# Editing a minibinder against ZapA

An isoleucine near the C-terminus of ZapA lies at the centre of a greasy patch, covered in the starting design by leucines from both binder helices. The target is the cell division protein ZapA from Flavobacteriia, and the binder is a 67-residue minibinder. Every structure and binding outcome here is a computed prediction, not an assay result.

Target sequence: MSSLKVKVNIAGRQYPLSINADEEEAVRNAGKEINTLIKEFEERYAVTDKQDALSMVALQMASKYHLLKQSGTGSDNELNEKLGKLTDLIERELNN

Starting binder: MSKIEEIEASIALLKAMAEQAERLLERLAKVKDPTPASKRLADELMPLYMQIKIALEKAEEELKKEQ

In silico complex, binder last:
Amino acid sequence: MSSLKVKVNIAGRQYPLSINADEEEAVRNAGKEINTLIKEFEERYAVTDKQDALSMVALQMASKYHLLKQSGTGSDNELNEKLGKLTDLIERELNN
Amino acid sequence: MSKIEEIEASIALLKAMAEQAERLLERLAKVKDPTPASKRLADELMPLYMQIKIALEKAEEELKKEQ
């Protein structure tokens, strides 16, 4: 008897799942991590739409997976250059 | 320069980038009547911020391995 029925709360909704007993801890921990990230997006980044928050969480987890699969560190300089360009554009937009 | 010092420098730079991105996102979120341009800029900044956070997490994990 390796299958368990569990309920996992994600973004305020309960999801009944049938999972292997040896997966239970990992699935529960994944649910907790997702809810923590949703709260961070909602509180720190002013994301109020649950679909947007979930999409950002999914993007973060999927991006981490792809980076781990590949040789996958982008250069710090490339990230900083992109941020600098966006900063200039945003500063112009906010200052007119 | 040692490997640890290089990782620490990377962490410091990534933290500064993450903080700057956070401030910009907060400022964009406070705009009462956002224009399409400001919405587009927020949509562009969010994935970049996520990339910066992922790089920071990875650098912090590498530092732990060296300690």

That isoleucine is the target's I90, on a helical face it shares with L79, L83, L86 and L94. Each trial edits the best design so far, called the parent.

## Trial 1: P47T and A55S

With P47T and A55S, the modelled interaction gets stronger, and this design becomes the parent. Both helix 2 positions start with only glancing contact. T47 now hydrogen-bonds to the target's K64 and rests against K64 and L68, while S55 hydrogen-bonds to the target's T73. Removing a proline may also steady the helix. The pose shifts, however, and binder E22 trades a salt bridge with the target's R44 for a place beside its like-charged E25, so neither edit can be credited alone.

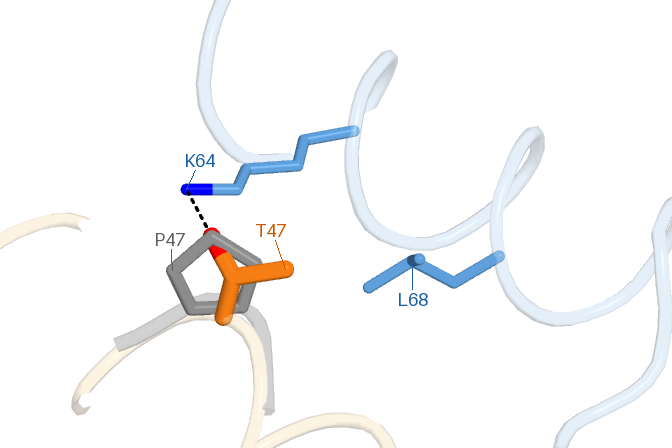
P47T by the target's K64 and L68, with the old binder laid onto the new pose (old side chain gray, new orange, target residues blue). Here and below, any dashes link polar atoms that lie close in one sampled model; the description keeps to bonds found in a majority of the models.

## Trial 2: M17Y and Q20H

M17Y with Q20H underperforms badly in silico and is dropped. On helix 1, Y17 meets the target's L79, N80 and L83 just as methionine does, and H20 keeps glutamine's hydrogen bond to the target's T87. Some contacts elsewhere disappear, including binder L14 against the target's D76. Rigid rings may fit less well than flexible chains, but the contacts hardly explain so large a loss.

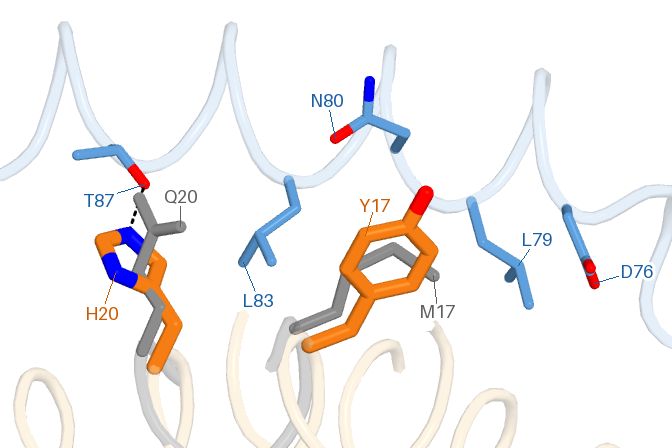
M17Y and Q20H beside the target's D76, L79, N80, L83 and T87.

## Trial 3: L45F and M50K

The modelled interaction gets far weaker after L45F and M50K, so the parent stays. The variant has no reliable placement on the target. In the parent's helix 2, L45 lies against the target's L86 and I90, and M50 against its K64, Y65 and L68. Phenylalanine could crowd the first site, and lysine could be repelled by K64 at the second.

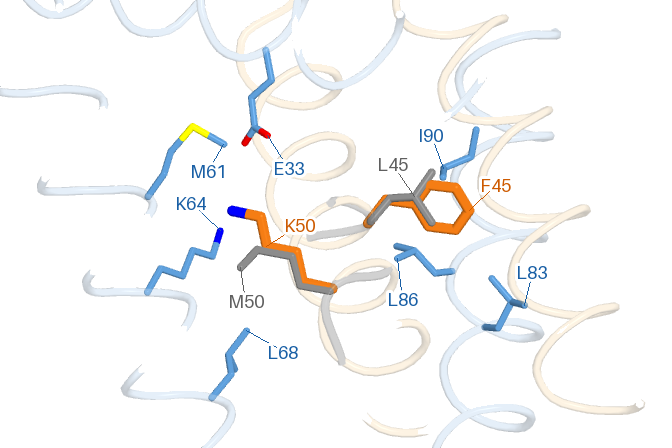
L45F and M50K laid onto the earlier design's pose, with target residues including K64, L68, L86 and I90.

## Trial 4: L14I and L45Y

L14I and L45Y are rejected after greatly underperforming in silico. Again the binding pose is uncertain. Isoleucine adds a branch near the backbone where helix 1 touches the target's D76, and tyrosine brings a large ring and a hydroxyl to the leucine site by the target's L86 and I90. An aromatic at binder position 45 is a recurring suspect, though never the only edit.

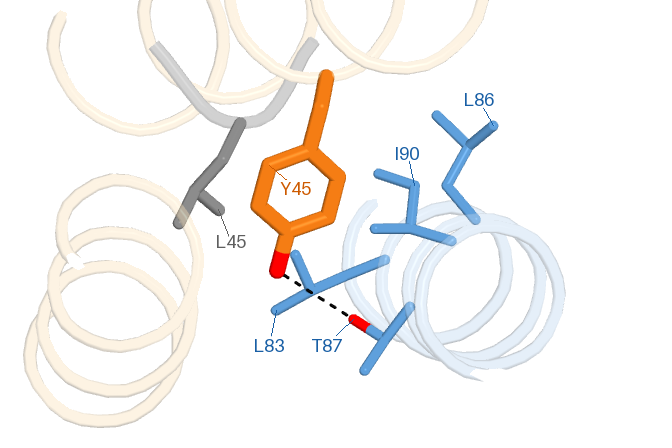
L45Y among the target's L83, L86, T87 and I90.

## Trial 5: L28I and A37K

L28I and A37K leave the modelled interaction essentially unchanged, and neither is kept. Late in helix 1, I28 still touches the target's I90 but no longer reaches L94. On helix 2, K37 lies against the target's E93, which alanine only grazes, without forming a salt bridge. A small loss and gain may cancel, or both may matter little.

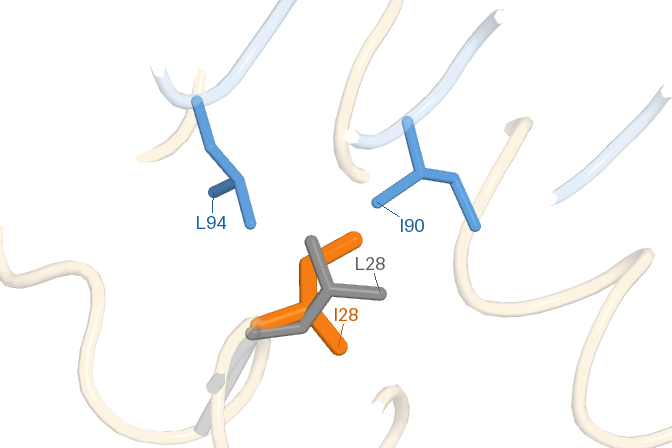
L28I next to the target's I90 and L94.

## Trial 6: E26Y and L41R

The variant carrying E26Y and L41R falls far behind the parent in silico and is discarded. Y26, on helix 1, removes a negative charge near the target's E25. R41, on helix 2, retains leucine's contacts with the target's L89, I90 and E93 and adds a salt bridge to E93. Yet binder T35 and S38 both lose hold of E93. The new ion pair may not repay those losses and the cost of a charge beside nonpolar residues.

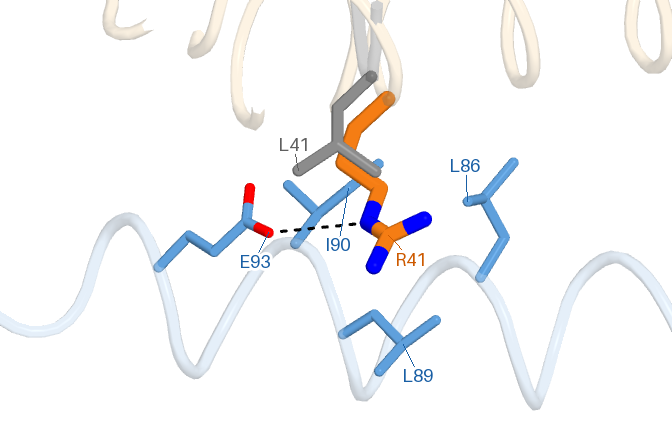
L41R with the target's L86, L89, I90 and E93.

## Trial 7: L14F, M17Y and E19K

Together, L14F, M17Y and E19K weaken the modelled interaction, and the parent stands. All sit on helix 1. F14 reaches the target's L79 as well as D76, Y17 keeps methionine's partners, and K19 gains a hydrogen bond to the backbone of the target's D22. Binder Q51 loses touch with the target's T73. Since the edited residues gain contacts, the decline is hard to explain, though M17Y also appears in trial 2.

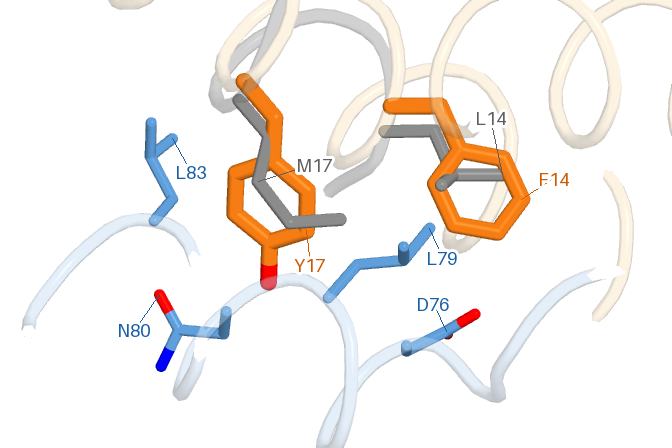
M17Y and L14F near the target's D76, L79, N80 and L83.

## Trial 8: L48K and Q51E

L48K plus Q51E makes the modelled interaction much weaker, and both are set aside. In helix 2, L48 rests on the target's K82 and L83, whereas K48 loses L83 and puts a positive charge beside K82. E51 gives up glutamine's contacts with the target's L68 and T73 and merely brushes L79. Lost packing and charge repulsion are both plausible causes.

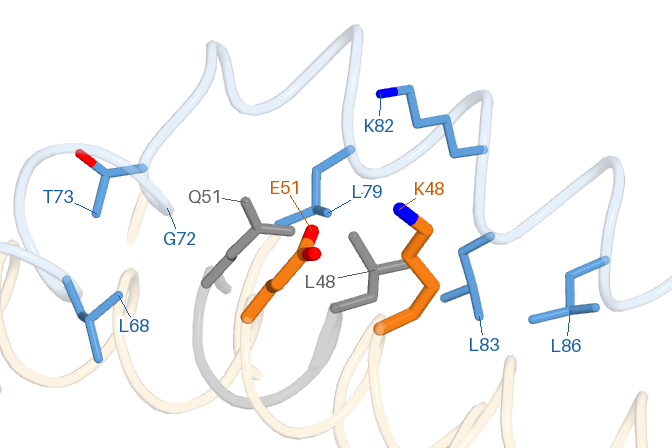
L48K and Q51E with target residues including L68, T73, L79, K82 and L83.

## Trial 9: L24M and M50E

This pair, L24M and M50E, underperforms in silico and goes no further. On helix 1, M24 stays on the target's I90 but exchanges T87 for E91. On helix 2, E50 abandons the target's K64 and Y65 and scarcely reaches L68. Although its charge could complement K64, no salt bridge forms, which suggests that methionine's nonpolar length is more useful here.

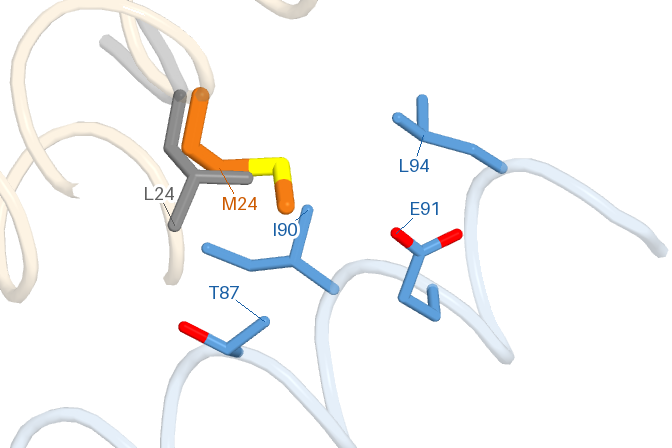
L24M beside the target's T87, I90, E91 and L94.

## Trial 10: A21L, L24F and L45V

The parent far outperforms A21L, L24F and L45V in silico and is retained. No trustworthy pose emerges for the variant. The edits enlarge helix 1 side chains facing the target's L83, T87 and I90, and shorten the helix 2 leucine over its L86 and I90. Phenylalanine, tyrosine and valine at binder position 45 have each accompanied an uncertain pose, hinting that leucine's shape matters as well as its greasiness.

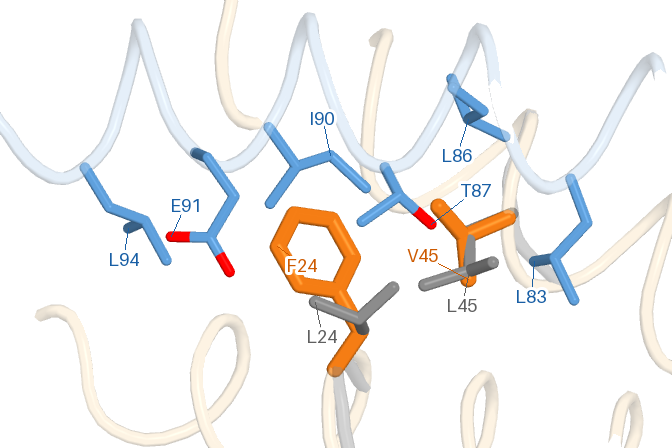
L24F and L45V laid onto the earlier design's pose, with the target's L83, L86, T87, I90, E91 and L94.

## Trial 11: Y49S, I54A and E57I

The modelled interaction weakens with Y49S, I54A and E57I, none of which is adopted. These helix 2 positions all end up without persistent target contact. Y49 and E57 have little to lose, but I54 nestles against the target's Y65, L68, K69 and T73. Cutting it back to alanine is the likeliest cost.

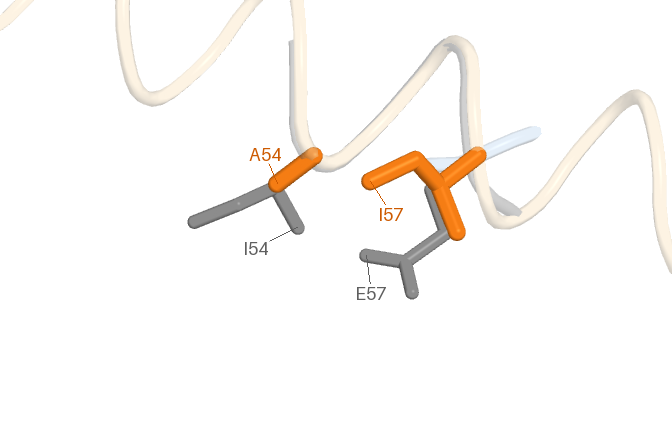
I54A and E57I, with the old binder laid onto the new pose and no target residue close enough to draw.

## Trial 12: E22K and L28F

E22K and L28F underperform in silico, leaving the parent in place. A lysine on helix 1 might be expected to suit the target's acidic D22 and E25, but K22 only skims them, and the backbone hydrogen bond with the target's N29 disappears. F28 touches the target's I90 and L94, as leucine does. Binder M46 and M50 also lose contacts, so the cost may be spread across the interface.

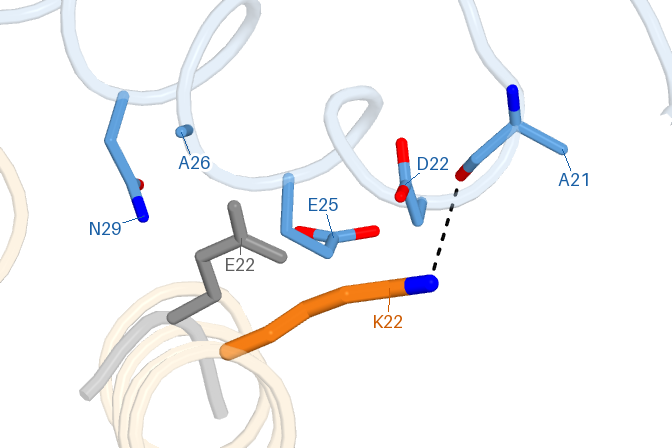
E22K near the target's A21, D22, E25, A26 and N29.

## Trial 13: L13H, Y49K and Q51Y

After L13H, Y49K and Q51Y, the modelled interaction is much weaker, and the edits are dropped. H13 on helix 1 settles against the target's N80, while K49 on helix 2 finds no lasting partner. Nearby, Y51 meets the target's L67 instead of L68 and T73. The whole pose moves, perhaps because the ring cannot occupy glutamine's place.

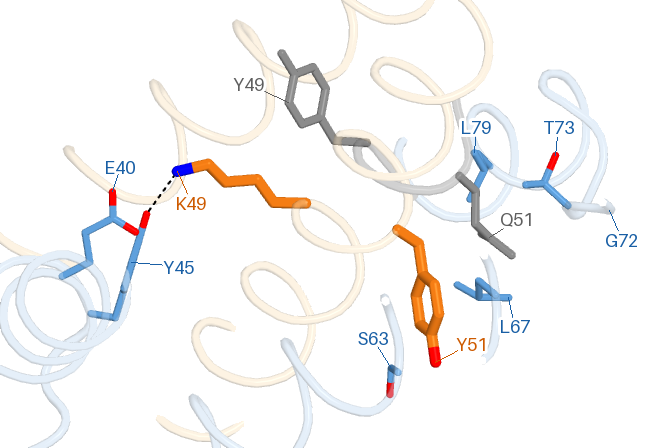
Q51Y and Y49K with target residues including Y45, S63, L67, T73 and L79.

## Trial 14: E22N and V31S

E22N and V31S perform about level with the parent in silico and are not carried forward. N22 removes the like-charge pairing with the target's E25 while preserving the backbone hydrogen bond with its N29. In the binder's loop, S31 stays as marginal to the target's L94 as valine is. The repulsion at binder position 22 appears to cost little.

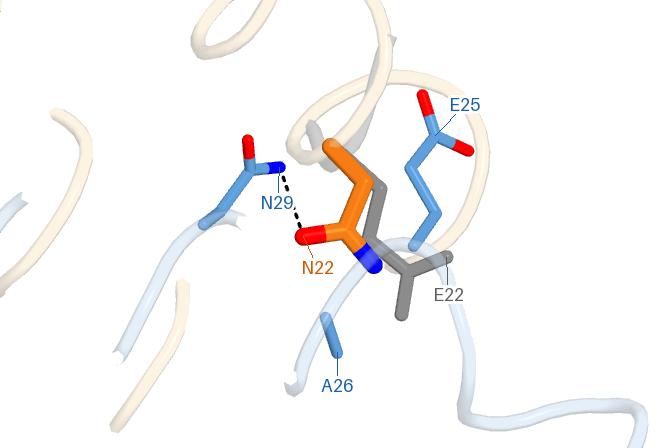
E22N by the target's E25, A26 and N29.

## Trial 15: E19K, E26T and R27K

The combination of E19K, E26T and R27K outperforms the parent in silico and replaces it. Along helix 1, K19 again hydrogen-bonds to the backbone of the target's D22. T26 replaces an acid facing the target's E25 with a small neutral side chain that hydrogen-bonds to E25 and N29. These gains seem to outweigh the loss of arginine's salt bridge to the target's E91 and of binder Q20's hydrogen bond to T87.

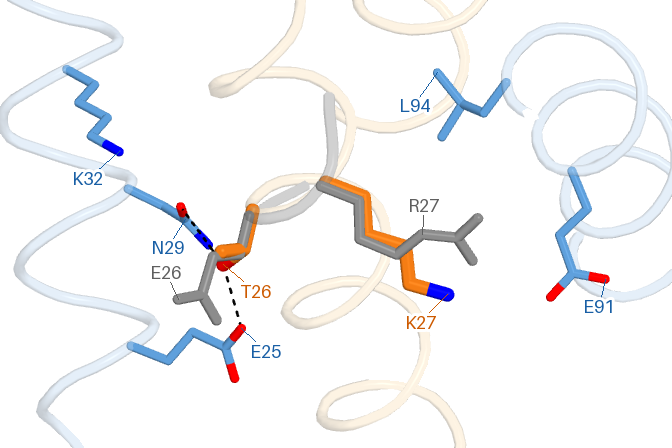
E26T and R27K with the target's E25, N29, K32, E91 and L94.

## Trial 16: L13K, L14F and A42H

The modelled interaction gets stronger with L13K, L14F and A42H, giving a new parent. On helix 1, K13 turns a glancing contact into a salt bridge with the target's D76, and F14 extends to its L79. On helix 2, H42 hydrogen-bonds to the target's E33, where alanine has no steady partner. Binder Q20 also regains its bond to T87. L14F and E19K both now belong to improved designs, which points toward M17Y as the liability in trial 7.

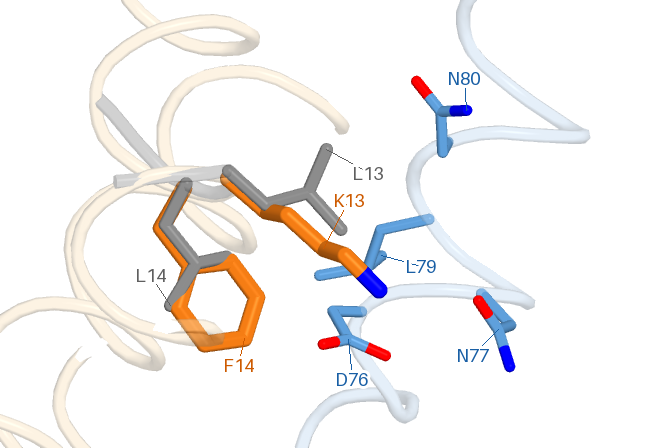
L14F and L13K beside the target's D76, N77, L79 and N80.

## Trial 17: Q20E and E57A

Q20E with E57A weakens the modelled interaction, so the parent is kept. On helix 1, E20 still touches the target's L83 but loses the hydrogen bond to T87, perhaps because glutamate cannot donate one as glutamine can. On helix 2, A57 forfeits the hydrogen bond that E57 makes to the target's Y65 in this parent. A new salt bridge from binder R23 to the target's E91 apparently fails to compensate.

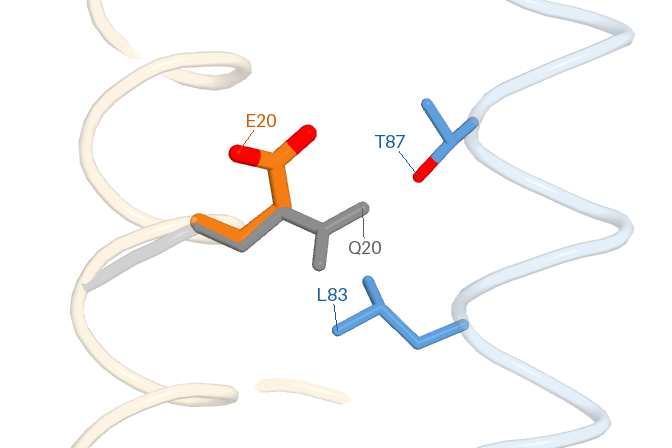
Q20E next to the target's L83 and T87.

## Trial 18: K13F, T26E and V31A

K13F, T26E and V31A underperform by a wide margin in silico and are rejected. F13 lies against the target's D76 and N80 but cannot form lysine's salt bridge. E26 loses the hydrogen bonds to the target's E25 and N29 and restores the like-charge pairing with E25. The loop's A31 remains peripheral, so the helix 1 edits probably account for the decline.

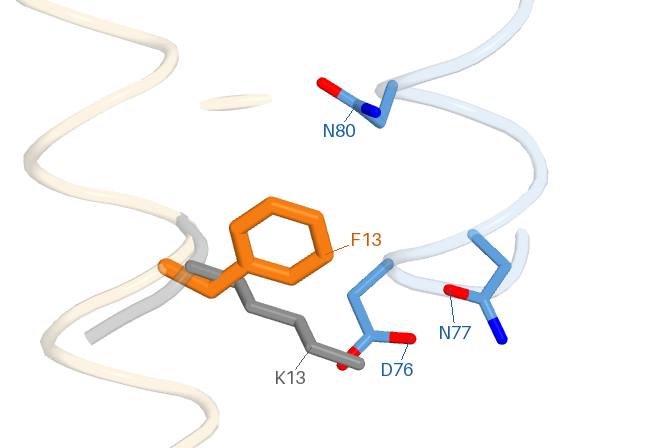
K13F near the target's D76, N77 and N80.

## The resulting design

The best design comes from trial 16 and carries P47T, A55S, E19K, E26T, R27K, L13K, L14F and A42H. It far outperforms the starting binder in silico, and its interface is predicted with confidence.

Final binder: MSKIEEIEASIAKFKAMAKQAERLLTKLAKVKDPTPASKRLHDELMTLYMQIKISLEKAEEELKKEQ

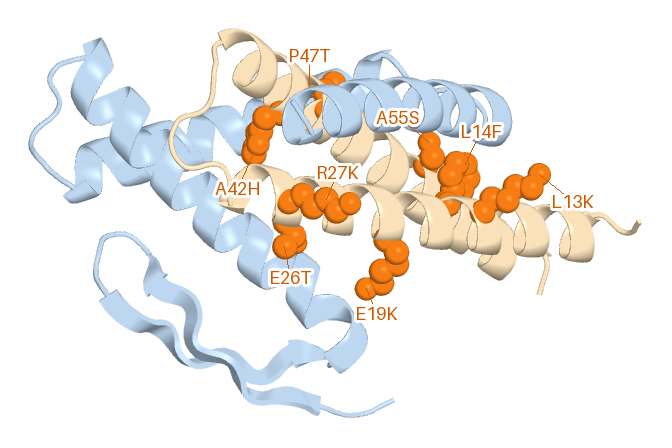
The final complex, with the target pale blue, the binder pale orange and side chains that differ from the start as orange spheres.

## What ZapA wants from a binder

The predictions favor a nonpolar core over the target's L79, L83, L86 and I90, supplied by binder F14 and M17 and leucines at 24, 28, 41, 45 and 48. A second patch, around the target's Y65 and L68, suits binder M50 and I54, with neutral Q51 alongside.

Around these patches, they favor well-matched polar partners: binder K13 for the target's D76, K19 for the D22 backbone, Q20 for T87, T26 for E25 and N29, H42 for E33, T47 for K64, S55 for T73 and E57 for Y65.

Because the edits come in groups, the cautions are inferences. The predictions argue against replacing binder L45, putting tyrosine at 17, trimming I54, adding charge at 41, 48 or 50, and placing an acid at 26. A new salt bridge looks most useful where it leaves the nonpolar packing and neighbouring hydrogen bonds intact.